Researcher: The target is thioredoxin from Rikenellaceae: MSDFDGIIHSERLMLVDFYATWCGACKAMDPTLDRVALAMSDMVTIVRIDTSSASSRELVRRYNIVAVPTLMLFFRGECLWRDSGIVSFDRLRSVIRRNRAISRY

The starting minibinder is: MSEFERHLVETFRAIRDDLKAAGLPPAFDSNGPKTAEAARKAVRNYSAEQMRALLKVMKKKVEEEPELEESLLAVYREFRPIYYEKVLREAQ

The two are predicted to dock like this:
Amino acid sequence: MSDFDGIIHSERLMLVDFYATWCGACKAMDPTLDRVALAMSDMVTIVRIDTSSASSRELVRRYNIVAVPTLMLFFRGECLWRDSGIVSFDRLRSVIRRNRAISRY
Amino acid sequence: MSEFERHLVETFRAIRDDLKAAGLPPAFDSNGPKTAEAARKAVRNYSAEQMRALLKVMKKKVEEEPELEESLLAVYREFRPIYYEKVLREAQ
């Protein structure tokens, strides 16, 4: 099982940030993602995937990552939500809380 | 020592007892870390699970003392690359 497959099959909510080092919008998301990581550390774990890396080429193709940043929320291997571009803290918090409640059932 | 490095050391001293109460390995002696490098070295050996426990300690501290949020975010940013690496390795 690849490193990524192991990560997304977690019993925790995994928020995956597909980003690129040249991407200004990706950098603009850093403060928001840092707030989520700290404030919601009991609900979600954040992982970042550098789409400019050759090692990520298969993942970019598999998930049809056509814009960065793209955020995907996984639970037990299933993508529960995705969005591209800048996403507010309040929207991320709402998405995470909603999906945490569902995953507990 | 830069202002940021002094801040990092002081923050780890402030949460030292909370880390111990959470069952995390002692990262420092009774006076806490004396340098930013000592703080980084101590956390370097944490597992991904221990780093998640560290984040929960920091979250609880923000809830108790909201004025510390920016300080604790600065600490998180310092350890963020280490944490991502350990999460990836945990999946192996």

Modeller: Every structure and every effect on binding discussed here is predicted by computation, not measured.

Researcher: The first mutant combines K56I, R77K, Y83E and L88K. On the target, K56 rests against D42, R77 forms a salt bridge with D34, Y83 lies on T45, and L88 grazes D3, I7 and V47.

Modeller: Predicted binding is greatly reduced, with no reliable placement of the binder. Putting charges where a ring and a leucine meet uncharged side chains may be costly, but the mutations can't be separated. The starting design remains the template, the best so far.

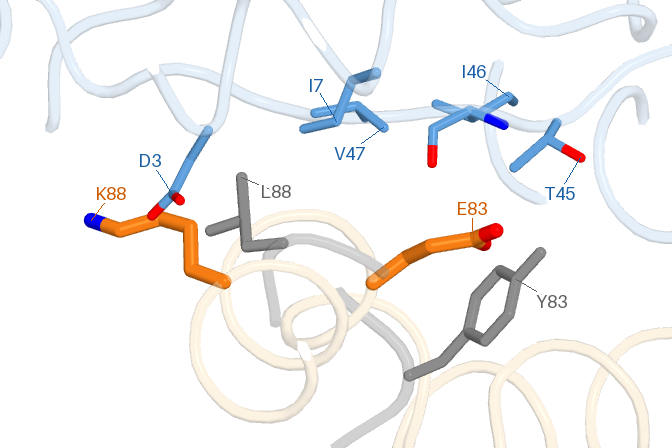
Binder L88K and Y83E overlaid on the template's pose near target D3, I7, T45 and V47, with old side chains gray, new ones orange and target residues blue. In every panel, a dashed line is a polar contact in that particular model; the text follows the consensus of the predictions, so the two can differ.

Researcher: What about R52Q with R80Q? R52 touches the target's like-charged R12, while R80 pairs with target D34 and sits near target R48.

Modeller: The modelled interaction gets much weaker, and its geometry is uncertain. Glutamine removes the like-charge pairings but also the salt bridge, which may matter more.

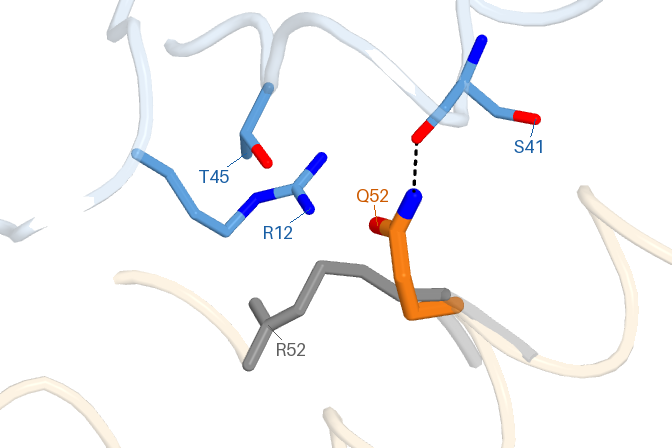
Binder R52Q with target R12, S41 and T45.

Researcher: Take R52K, L73A, L88V and E90A. R52 and E90 both meet target R12, E90 through a salt bridge. L73 covers target D34, R35 and L38, and L88 makes only glancing contact.

Modeller: This ranks far lower. K52 and A90 have no stable contacts, V88 meets target T45, and A73 no longer reaches target L38. The backbone hydrogen bond between binder L55 and target S41 also goes. Shorter side chains probably leave gaps.

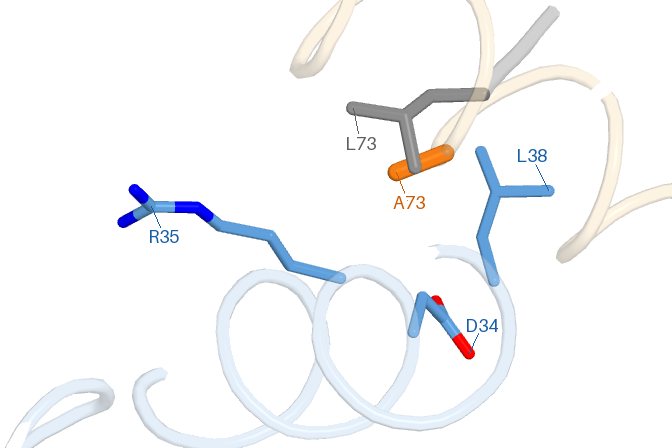
Binder L73A with target D34, R35 and L38.

Researcher: And R52K, L55F, V57I and Y84F? R52 contacts target R12, L55 has that bond to S41, V57 has no steady partner, and Y84 leans on target I46 and R48.

Modeller: Together they are predicted to weaken binding sharply. No dependable complex emerges, so there are no contacts to show which is responsible.

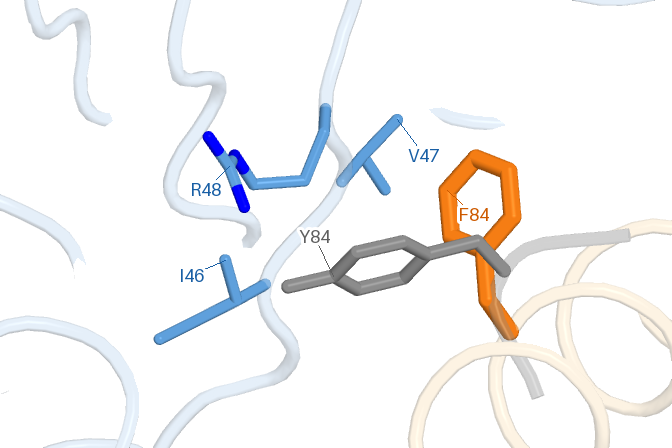
Binder Y84F with target I46, V47 and R48.

Researcher: What does I82L do? I82, in the binder's fourth helix, makes no lasting contact with the target.

Modeller: Predicted binding is improved, and this mutant becomes the template. L82 stays off the interface too, so contacts don't explain it. Leucine generally suits helices better than isoleucine and may steady this one.

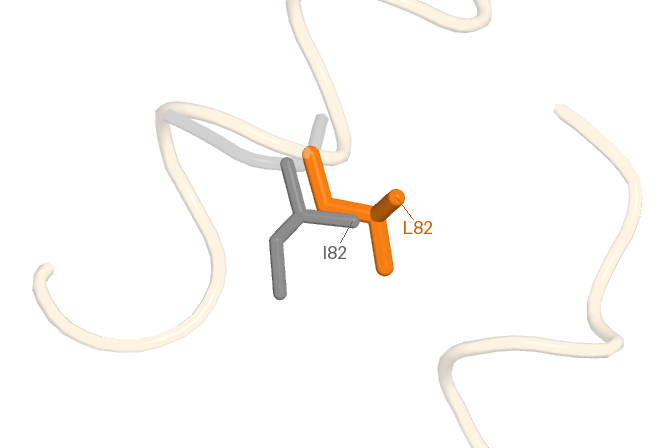
Binder I82L, with no target residue close enough to draw.

Researcher: Consider L55A, K56L, R77T and L88A. In this template, L55 both bonds to and lies against target S41, which K56 brushes. R77 pairs with target D34, and L88 rests on target I7.

Modeller: The mutant ranks much lower and has no trustworthy pose. Trimming both leucines while removing a salt bridge plausibly strips away too much interface.

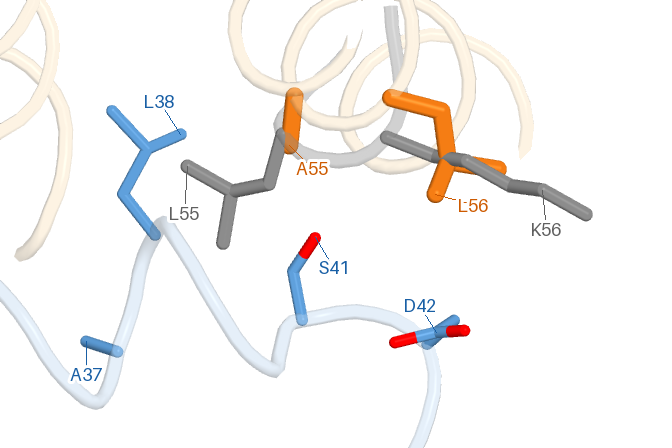
Binder L55A and K56L with target A37, L38, S41 and D42.

Researcher: How about L55F, K56L, K86A and V87L? L55 and K56 sit at target S41, K86 has no regular partner, and V87 contacts target T45.

Modeller: The modelled interaction gets stronger, and all four enter the template. F55 keeps the backbone bond, L56 skims target S41 and D42, and A86 stays clear. L87 lightly touches target I7, T45 and V47. Binder Y83 gains a hydrogen bond to target T45, while binder Y84 leaves target I46 and R48. The fourth helix may sit better, though no single mutation can take the credit.

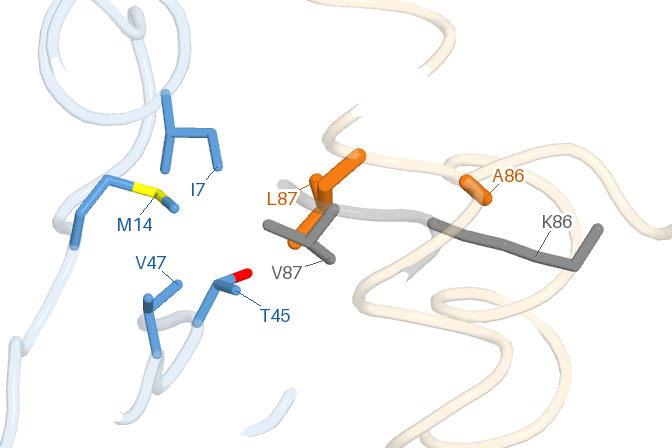
Binder V87L and K86A with target I7, M14, T45 and V47.

Researcher: What happens with E64R and Y83E? E64 has no consistent contact, and Y83 lies on target T45 and hydrogen-bonds to it.

Modeller: Predicted binding falls steeply, and the binder's position is unresolved. Losing the ring is the likelier cause, since it sits at the interface, but E64R could contribute.

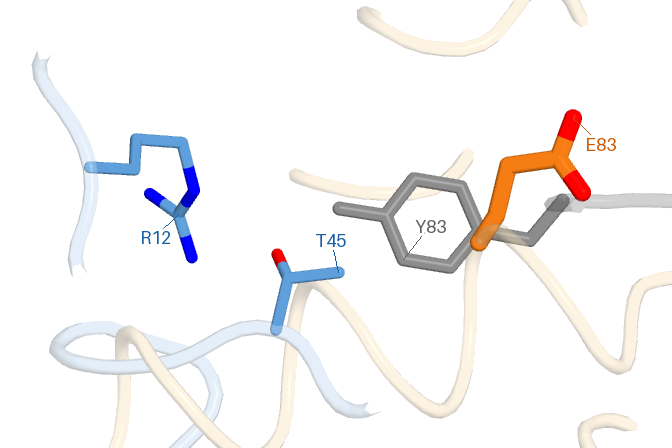
Binder Y83E overlaid on the template's pose, with target R12 and T45.

Researcher: Then L72F with Y84F? L72 just reaches target L38, and Y84 now sits against target I7 and V47.

Modeller: The pair is predicted to strengthen binding and is carried forward. Both phenylalanines keep those contacts, and binder A91 gains target D3, although binder E69 loses a salt bridge with target R35. A ring without a hydroxyl may suit the greasy I7 and V47 better, but L72F might equally be helping. Y84F and L55F both featured in an earlier low-ranking mutant, so a group's result doesn't settle each member's worth.

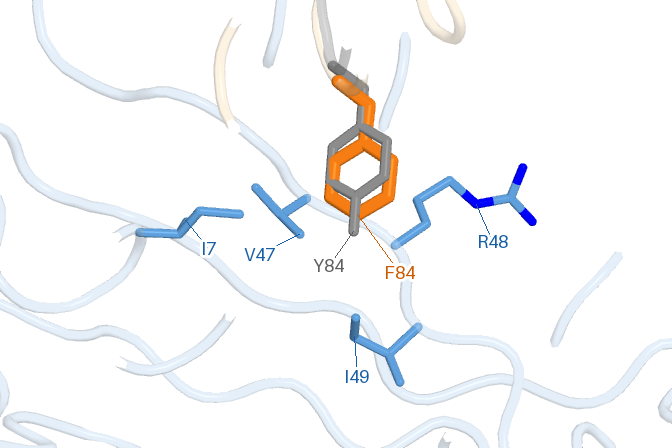
Binder Y84F with target I7, V47, R48 and I49.

Researcher: What about Y83K alone? The tyrosine gives target T45 both packing and a hydrogen bond.

Modeller: It ranks far below the template. Lysine still hydrogen-bonds to T45 but no longer packs against it, and a new salt bridge from binder E49 to target R12 doesn't compensate. That suggests the ring's broad surface matters, consistent with the glutamate mutants.

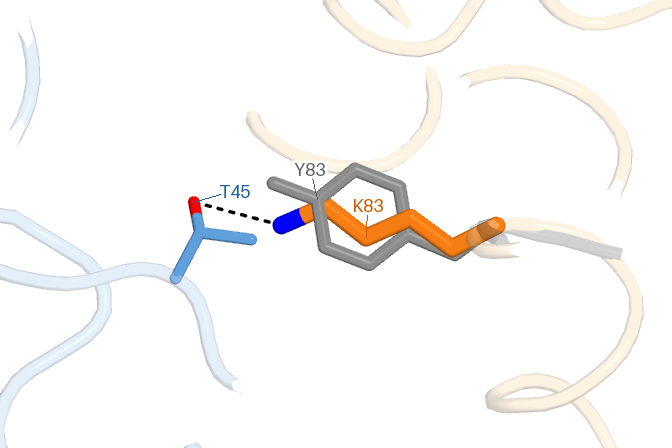
Binder Y83K with target T45.

Researcher: And K59W, in the third helix? K59 stretches across target L38, A39 and D42.

Modeller: The modelled interaction gets far weaker. Tryptophan keeps L38 and A39 but trades D42 for target R35, and binder F55 loses its bond to target S41. The bulky ring probably shifts the helix, whereas a flexible, positive lysine fits beside the acidic D42.

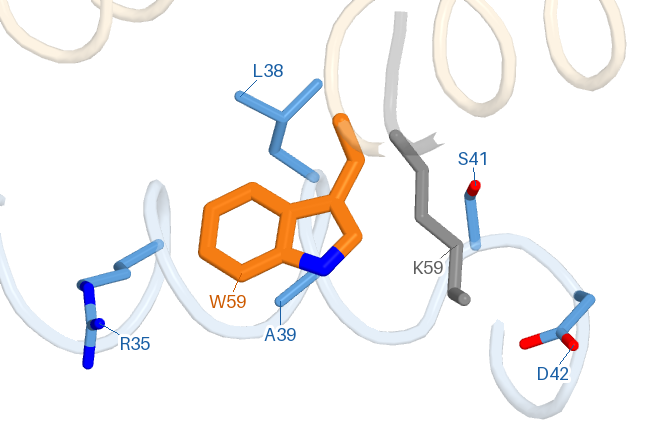
Binder K59W with target R35, L38, A39, S41 and D42.

Researcher: How does Y76M fare? Y76 lies against target D34 and A37.

Modeller: Predicted binding is essentially unchanged, so the template keeps tyrosine. Methionine holds A37 and meets target L38 in place of D34. A flexible nonpolar chain seems able to stand in for this ring.

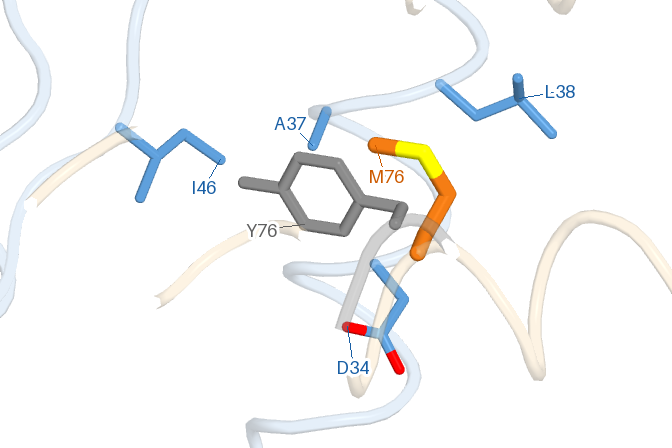
Binder Y76M with target D34, A37, L38 and I46.

Researcher: And F79L? F79 has no persistent contact with the target.

Modeller: It ranks about level and isn't adopted. Leucine doesn't engage the target either, which probably explains the tolerance, even though binder R77 loses its packing against target D34.

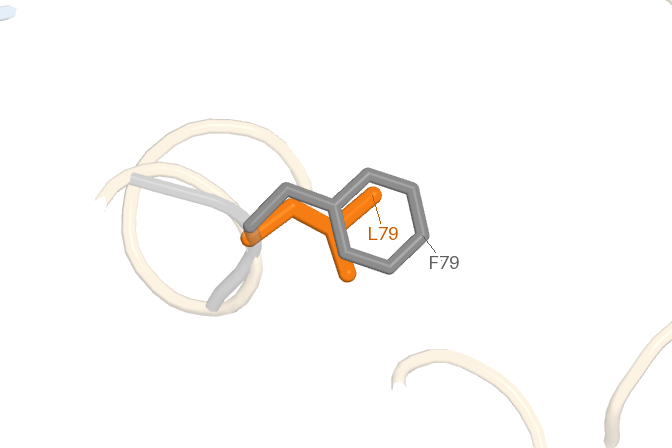
Binder F79L, with no target residue in drawing range.

Researcher: What about F84V? F84 presses on target I7 and V47.

Modeller: This is predicted to weaken binding greatly. Valine makes no stable contact and is probably too short. Binder L87 also loses target I7, and even the distant bond from binder F55 to target S41 disappears.

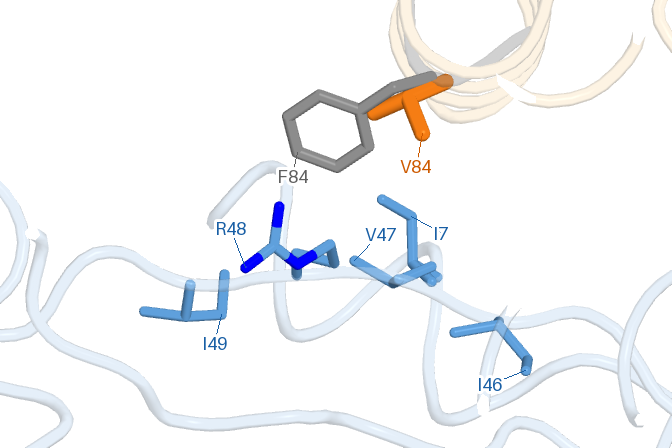
Binder F84V with target I7, I46, V47, R48 and I49.

Researcher: Take E69I, R77Q, L87V and A91I. On the target, E69 grazes R35, R77 pairs with D34, L87 touches I7, and A91 sits against D3 and G6.

Modeller: Predicted binding is much reduced, without a credible docked arrangement. The lost salt bridge or crowding at G6 could be responsible, as could adding beta-branched residues to a helix.

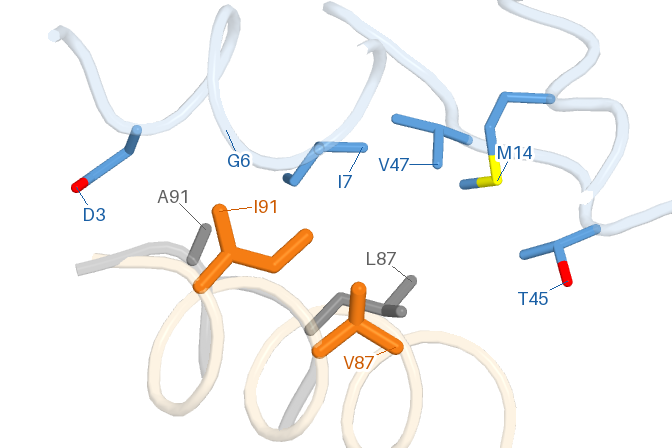
Binder A91I and L87V overlaid on the template's pose, with target D3, G6, I7, T45 and V47.

Researcher: And F84I, at that same contact with target I7 and V47?

Modeller: The modelled interaction is again much weaker. Isoleucine only brushes target I7, T45, I46 and V47, and the bond to target S41 is lost. Being hydrophobic seems insufficient here, since tyrosine and phenylalanine make firm contact where valine and isoleucine don't.

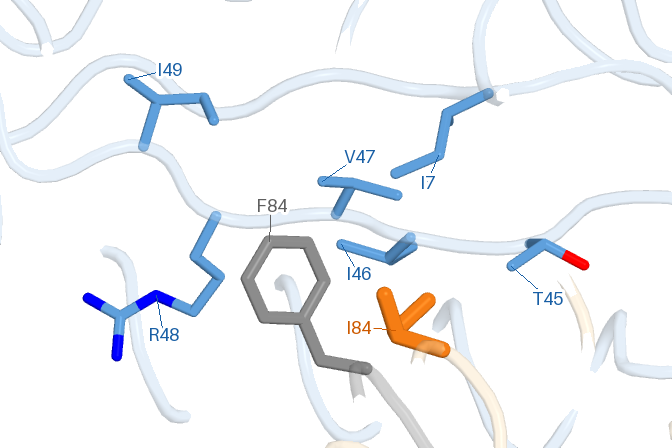
Binder F84I with target I7, T45, I46, V47, R48 and I49.

Researcher: Which design comes out best overall?

Modeller: The one carrying L55F, K56L, L72F, I82L, Y84F, K86A and V87L. It ranks far above the start, with a confidently predicted interface: MSEFERHLVETFRAIRDDLKAAGLPPAFDSNGPKTAEAARKAVRNYSAEQMRALFLVMKKKVEEEPELEESFLAVYREFRPLYFEALLREAQ

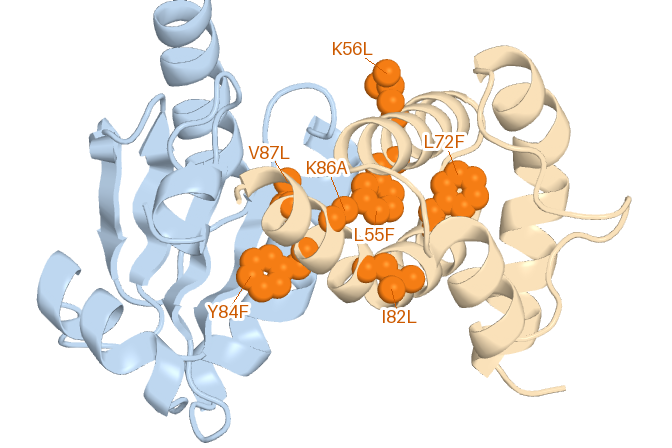
The final complex, with the target pale blue, the binder pale orange and side chains that differ from the start as orange spheres.

Researcher: So what does this target want from a binder?

Modeller: The predictions favor nonpolar coverage of target I7 and V47, with an aromatic ring at binder position 84 and leucines at 87 and 88 alongside. They also favor tyrosine at 83 on target T45, and lysine over tryptophan at 59, where the backbone bond from binder 55 to target S41 appears easily disturbed. Binder position 76 accepts tyrosine or methionine.

The best design also keeps binder R77 and R80 paired with target D34, L73 on target L38, R52 beside target R12, and a small A91 against target G6. These changed only in groups, so their individual importance is less certain. The clearest things the predictions advise against are a charged replacement for the ring at 83, a smaller branched side chain at 84, and a bulky ring at 59.